User: What is the starting design, and how does it sit on its target?

The target, an Escherichia coli acyltransferase or one domain of it: MNISSGKVIIGKNVFTNQNVSINCHTFISIGDNTIIGESVKFYDHNHRFNKDGCIKDQGFTSKPIIIGNNVWIGSSSVILNGVEIGNNSVISAGSVIRSSIPENSIYKDGRVVNIMKKED

The starting design, a 91-residue minibinder: EKSMRMSLAKGMSPEDRERMANNMEMLVNRALNLGDLELAERQLRDTGEQMIRRYMRKFGASSAEVIMRIKGKRVVFKVDENGEFSMKIEN

Co-folded model of the target and the binder:
């Protein structure tokens, strides 16, 4: 179930491919010059849990997603609520991002490493 | 430094060619700035394939080859007549 009442802000020169899904309950922003691969999905919300295990009846927890400038998100990745991805960072294809990624970083195979940004 | 070939592509204006070339060049520049050639290839193969196929569909092409030299590297994207994509980065 997807209930949306949020705001989406998309910067300049953002390139998206087919089947990108932005599922916004509260706030999702995507900075300038960011590249989003095919079938990337954003969810700024999650179902609440209770001890009875009936997830769908409890509403949602929502936390903003903030994608920086010049970010490259590989295809089929999933960006979850509360994630911030810093400027110039790259997410390899097929990633599930549950925690924020610093700027100038690469997320690959479950690991985050810093990149040396080269001029031109 | 750049060259593009698309088989059977009809109606591709000079403006369309320039737009495609600029978009592909942007991808390659970003990939080569990563400092990790394996990741650069992975990201270019992933997103570059999607982009070249999108242009092929738009212009009705059955094959395509895009070649560019950027930052001392030669990058080749190709979709052959069987629809198989390939990409390589070489010095």
């Amino acid at each position: 179930m997807n209930i949306s009442s949020g705001k989406v802000i998309i910067g300049k020169n953002v390139f998206t491919n087919q089947n990108v899904s932005i599922n916004c309950h509260t706030f999702i922003s995507i900075g300038d010059n960011t590249i989003i691969g095919e079938s990337v999905k954003f969810y700024d919300h999650n179902h609440r849990f209770n001890k009875d295990g009936c997830i769908k009846d409890q509403g949602f927890t929502s936390k903003p997603i903030i994608i920086g400038n010049n970010v490259w998100i590989g295809s089929s990745s999933v960006i979850l609520n509360g994630v911030e991805i810093g400027n110039n960072s790259v997410i390899s294809a097929g990633s599930v991002i549950r925690s924020s990624i610093p700027e100038n970083s690469i997320y690959k195979d479950g690991r985050v490493v810093n990149i040396m940004k080269k001029e031109d | 430094e750049k060259s593009m070939r698309m088989s059977l592509a009809k109606g591709m204006s000079p403006e369309d060619r320039e737009r495609m070339a600029n978009n592909m060049e942007m991808l390659v520049n970003r990939a080569l700035n990563l400092g990790d050639l394996e990741l650069a290839e992975r990201q270019l193969r992933d997103t570059g394939e999607q982009m070249i196929r999108r242009y092929m569909r738009k212009f009705g092409a059955s094959s395509a080859e895009v070649i560019m030299r950027i930052k001392g590297k030669r990058v080749v994207f190709k979709v052959d007549e069987n629809g198989e994509f390939s990409m390589k980065i070489e010095n």

Advisor: The structures and binding calls here all come from prediction, not measurement. The binder presents two helices and the loop between them. In the first helix, L27, R30 and A31 lie against target W72. Loop residue L34 touches target V90, while binder D36 and E38 form salt bridges with target K108. The second helix runs from L39, against target I106 and K108, past target W72 and S75 to M51, against target F15.

User: Is the first mutation, M26K, expected to enhance or reduce affinity?

Advisor: It is expected to enhance it, and becomes the running best. In the first helix, methionine rests on target I35, whereas lysine has no steady partner. Nearby, binder R30 leaves target I35 and trades a hydrogen bond to the backbone of target N33 for one to that of N70. These shifts do not clearly explain the gain.

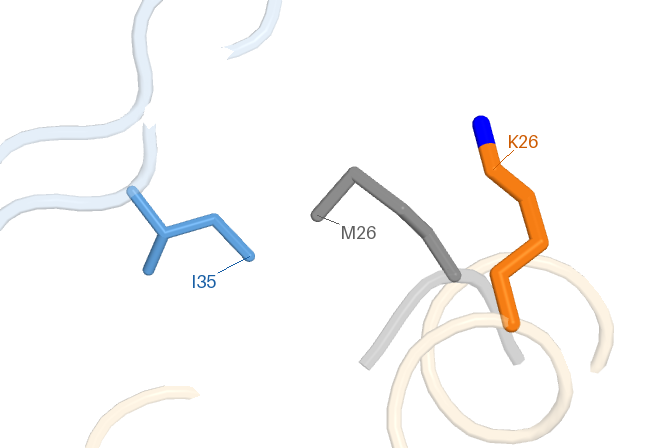
M26K beside target I35, with the old side chain in gray, the new one in orange and target residues in blue. Dashes in these pictures mark polar contacts in a single prediction; a bond that most other predictions lack is treated as absent in the text.

User: Does Q43E favour or disfavour the complex?

Advisor: It is predicted to disfavour it strongly, so it is dropped. This second-helix glutamine lies against target W72 and V90 and hydrogen-bonds to the backbone of target I91 and A93. With glutamate, no reliable binding arrangement emerges. Glutamate has a similar shape but adds charge and cannot donate a side-chain hydrogen bond, which this particular design may be unable to absorb.

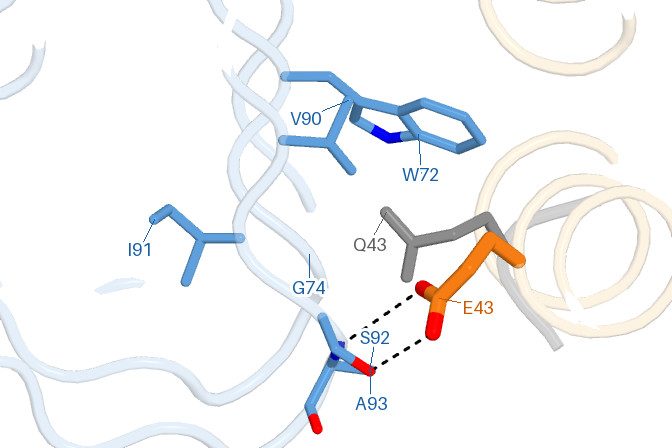
Q43E with target W72, V90, I91 and A93.

User: Is R42M harmful or helpful?

Advisor: Neither, by prediction, and it is not kept. In the running best, this second-helix arginine only grazes target S92 and D109, and methionine just brushes S92. The charge seems to contribute little.

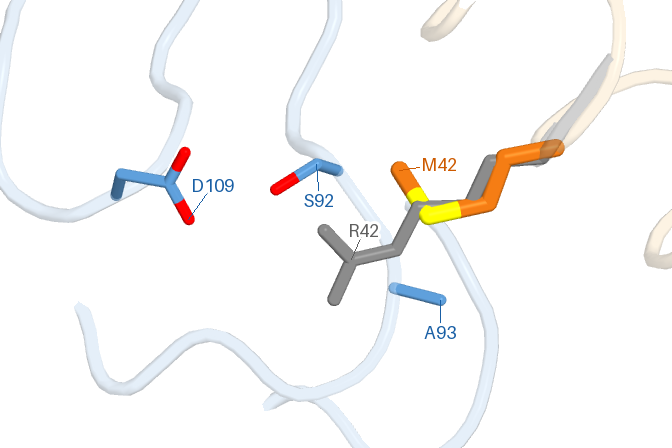
R42M near target S92, A93 and D109.

User: What does Q50R do to predicted affinity?

Advisor: It reduces it sharply, so glutamine stays. From the second helix, Q50 hydrogen-bonds to target N17, S75 and the backbone of target E38. Arginine still lies against N17 and E38 and forms a salt bridge with the latter, but loses those hydrogen bonds. An exposed charge pair is probably poor compensation for a well-fitted amide.

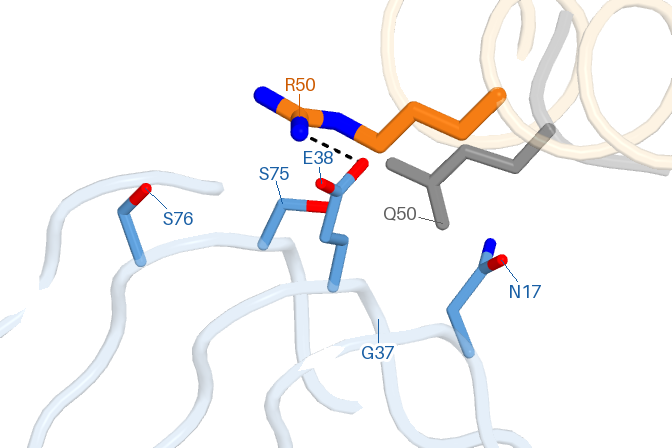
Q50R with target N17, E38 and S75.

User: Does binding survive D46Y intact?

Advisor: No, it is predicted to weaken, and the mutation is discarded. The second-helix aspartate hydrogen-bonds to both the side chain and backbone of target S75. Tyrosine merely leans on S75 and A93. Binder Q43 gains contact with target S92, but binder Q50 loses its hydrogen bond to target N17. This polar spot appears to suit a short acceptor better than a ring.

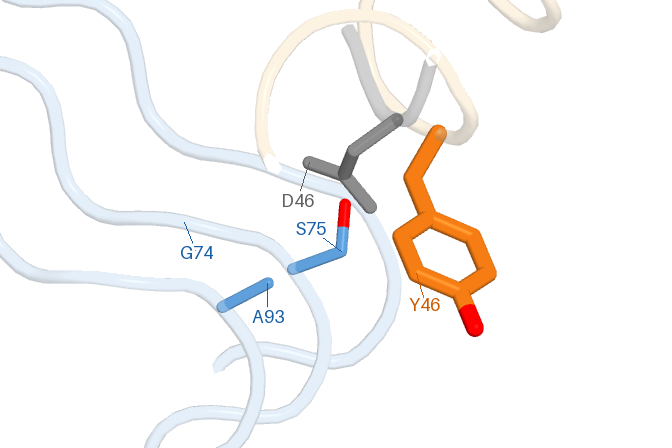
D46Y with target G74, S75 and A93.

User: Should D36S enhance or reduce modelled affinity?

Advisor: It should reduce it greatly, so aspartate remains. Binder D36 reaches from the loop to form a salt bridge with target K108. With short, uncharged serine, the binder has no dependable placement, suggesting that this charge pair helps anchor the loop.

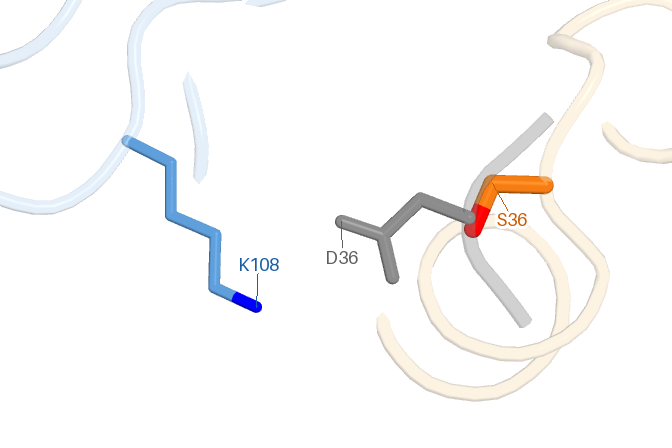
D36S beside target K108.

User: Is complex formation favoured or disfavoured by R54Y?

Advisor: Favoured in the prediction, making this the new running best. The second-helix arginine lies on target F15 and hydrogen-bonds to the backbone of target T16. Tyrosine keeps only the F15 contact, and binder Q43 slips off target V90. An aromatic ring may cover the phenylalanine well enough to outweigh those losses.

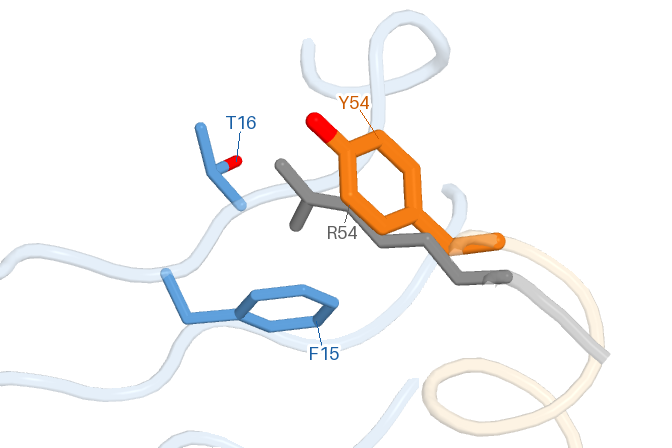
R54Y with target F15 and T16.

User: Does R57H help or harm the complex?

Advisor: It is computed to be roughly neutral, and is left out. Farther along the second helix, arginine only skims target N17, and histidine makes no lasting contact. There seems little to lose at this edge.

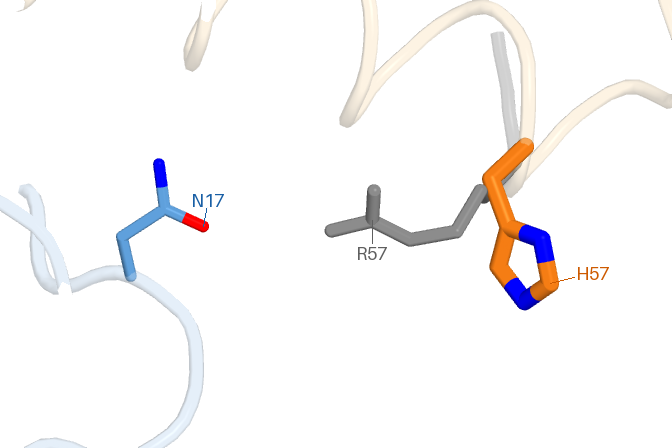
R57H near target N17.

User: How does R30M+L39F change expected affinity?

Advisor: It raises it, and both mutations join the running best. In the first helix, M30 gives up arginine's hydrogen bonds to target N70 but still rests against N70 and W72. In the second, F39 keeps leucine's contacts with target I106 and K108 and extends to V90 and S92.

Binder N23 and Y55 also reach target F15, and binder K26 hydrogen-bonds to the backbone of target N13, although binder E38 loses its salt bridge to target K108. Broader nonpolar coverage is a plausible cause, but neither mutation can be credited alone.

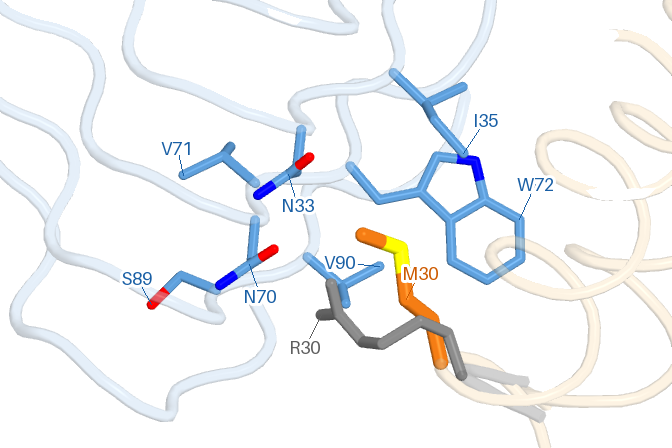
R30M with target I35, N70 and W72.

User: Does binding hold up under L34E?

Advisor: No, it weakens severely in the model, so the running best stands. The loop leucine nestles against target V90, I106 and I115. Glutamate keeps I106, touches target V113 and forms a salt bridge with K108, but leaves V90 and I115. Binder M30 picks up target V90, while binder K26 loses target N33. Placing a charge on this greasy patch probably costs more than the salt bridge returns.

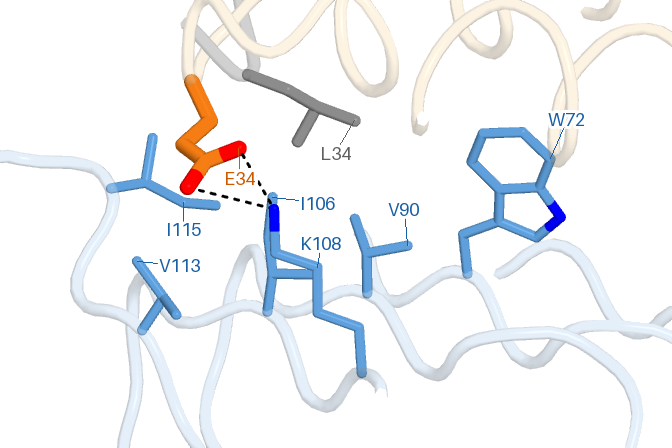
L34E with target V90, I106, K108 and I115.

User: On the current running best, is Q43E expected to enhance or reduce affinity?

Advisor: It is expected to do neither, and is not adopted. Like glutamine, glutamate lies against target W72 and S92 and hydrogen-bonds to the backbone of A93. It loses the bond to target I91 and gains one to S92, while binder F39 leaves target V90. The same mutation was very damaging in round two. Since then R54Y and R30M+L39F have been added, perhaps giving enough support to tolerate it.

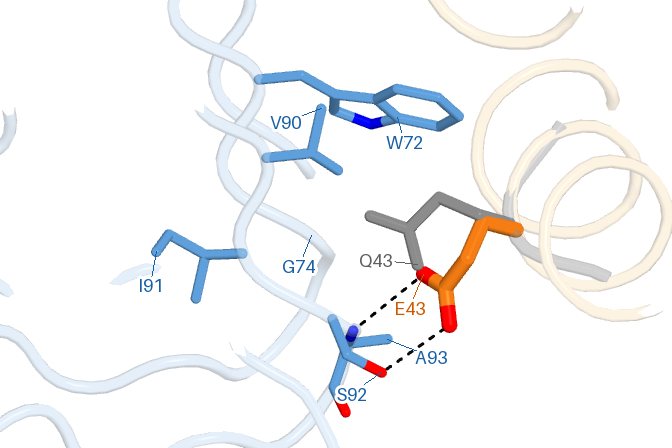
Q43E with target W72, I91, S92 and A93.

User: Does M6L favour or disfavour complex formation?

Advisor: Neither; predicted formation is essentially unaffected, and methionine stays. The position is in the binder's first strand, where neither side chain makes steady contact with the target.

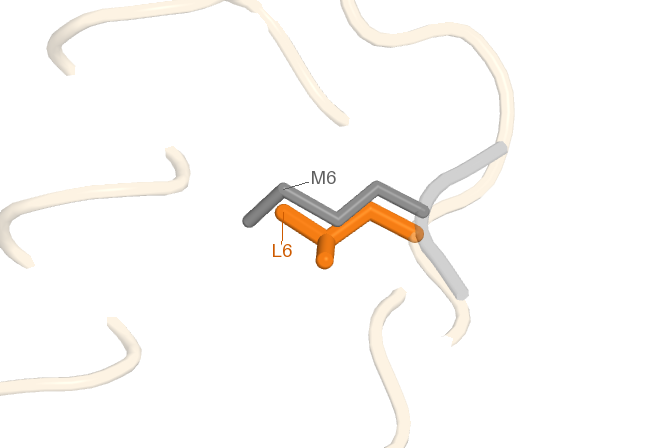
M6L, with no target residue close enough to be drawn.

User: Is N23D+L27K helpful or harmful?

Advisor: Very harmful, by prediction, and the pair is set aside. In the first helix, N23 touches target F15, and L27 lies on target I35 and W72. The double mutant finds no convincing position on the target. Both mutations bring charge to nonpolar surfaces, a likely cause, though their effects cannot be separated.

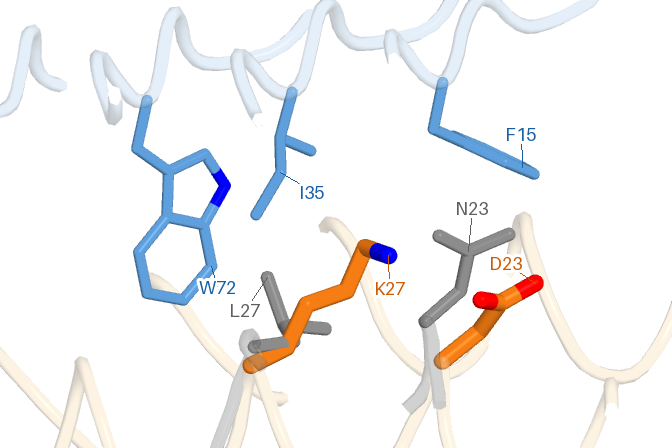
N23D+L27K with target F15, I35 and W72.

User: What happens to computed affinity with M30I+L34Y?

Advisor: It falls steeply, and neither is kept. Binder M30 sits against target N70 and W72, and binder L34 against V90, I106 and I115. After the change, no trustworthy complex is modelled. Branched isoleucine may lack methionine's flexible reach, or tyrosine may be too bulky for the loop's patch; this round cannot say which.

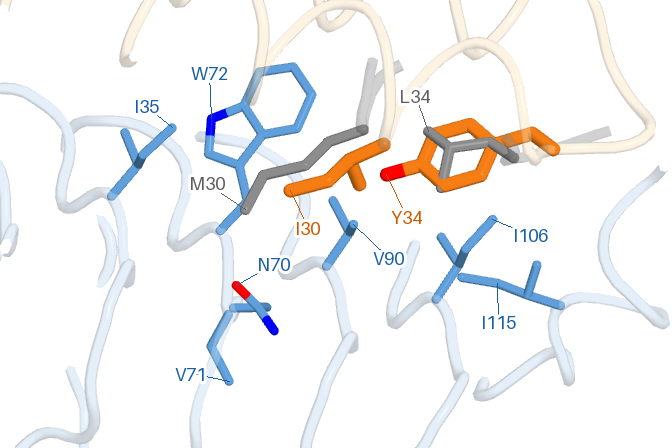
M30I+L34Y with target N70, W72, V90, I106 and I115.

User: Does binding come through L34I intact?

Advisor: Yes, and it is predicted to improve, giving a new running best. Isoleucine touches the same target residues as leucine: V90, I106 and I115. What changes is the neighbouring loop, where binder G35 and D36 gain backbone-to-backbone hydrogen bonds with target I115 and K117, respectively. Branching closer to the backbone may settle the loop into that pairing, even though it brings D36 near the like charge of target E119.

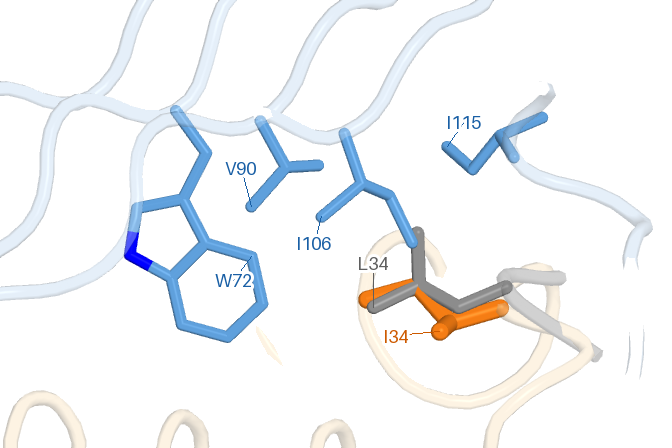
L34I with target V90, I106 and I115.

User: Is N23F+I34W expected to be affinity-enhancing or affinity-reducing?

Advisor: It is expected to be strongly reducing, and is not carried forward. Binder F23 extends asparagine's contact with target F15 to N13 and V14, and binder W34 adds target W72 to isoleucine's partners. Binder L44 also reaches W72.

However, binder A31 loses target W72, binder M30 loses target I35, and binder K26 moves its hydrogen bond from target N13 to N70. The larger rings may dislodge the first helix, though the loss cannot be assigned to either one.

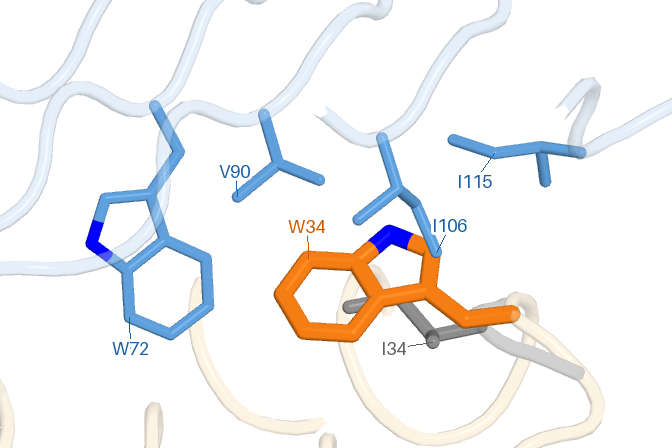
I34W with target W72, V90, I106 and I115.

User: Is the complex favoured or disfavoured by F39E?

Advisor: Heavily disfavoured in the prediction, so phenylalanine stays. The ring spans target V90, S92, I106 and K108. Glutamate keeps only the last two and forms a salt bridge with K108. Meanwhile, binder D36 loses its own bridge to K108 and its backbone bond to target K117, and binder R42 sits near K108's like charge. Binder Q43 gains a hydrogen bond to target S92, but glutamate seems both to uncover nonpolar surface and to compete with D36.

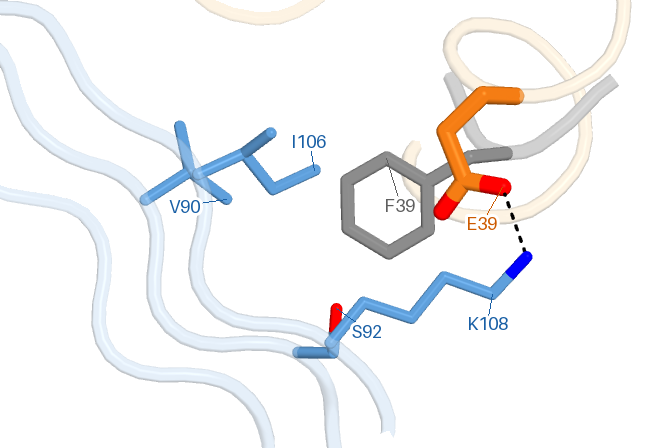
F39E with target V90, S92, I106 and K108.

User: Which design is best overall?

Advisor: The one carrying M26K+R30M+L34I+L39F+R54Y. It is predicted to bind far better than the start, with a confidently modelled interface.

Its sequence: EKSMRMSLAKGMSPEDRERMANNMEKLVNMALNIGDLEFAERQLRDTGEQMIRYYMRKFGASSAEVIMRIKGKRVVFKVDENGEFSMKIEN

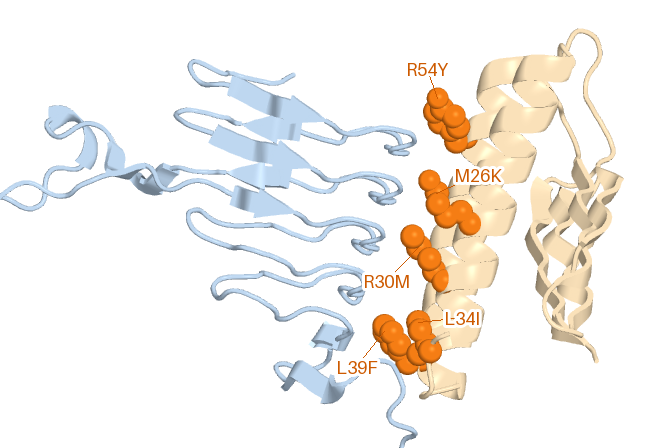
The whole final complex, with the target in pale blue, the binder in pale orange and the side chains that differ from the start as orange spheres.

User: What does this target want from a binder?

Advisor: The predictions favour nonpolar cover for its nonpolar patches. Target I35 and W72 take binder L27 and M30, with A31 also against W72. Target V90, I106 and I115 suit a medium aliphatic side chain at binder position 34, preferably isoleucine, with F39 alongside. Target F15 favours the aromatic Y54, joined by binder M51 and Y55.

Around these, the predictions favour well-placed polar groups: binder D36 pairing with target K108, D46 with target S75, Q50 near target N17 and E38, and the loop backbone against target I115 and K117. Binder T47 hydrogen-bonds to target W72. Glutamine is the safer choice at binder position 43, where tolerance of glutamate depends on the surrounding design. Lysine is preferred to methionine at binder position 26, while the mutations at 6, 42 and 57 matter little.

The predictions argue against removing the charge of D36, putting bulk at binder position 46 and, less certainly because they came in paired mutations, large rings at 34 or charges at 23 and 27. They also warn against trading a good fit for a salt bridge: binder E34, E39 and R50 each make one, and each is predicted to bind far worse.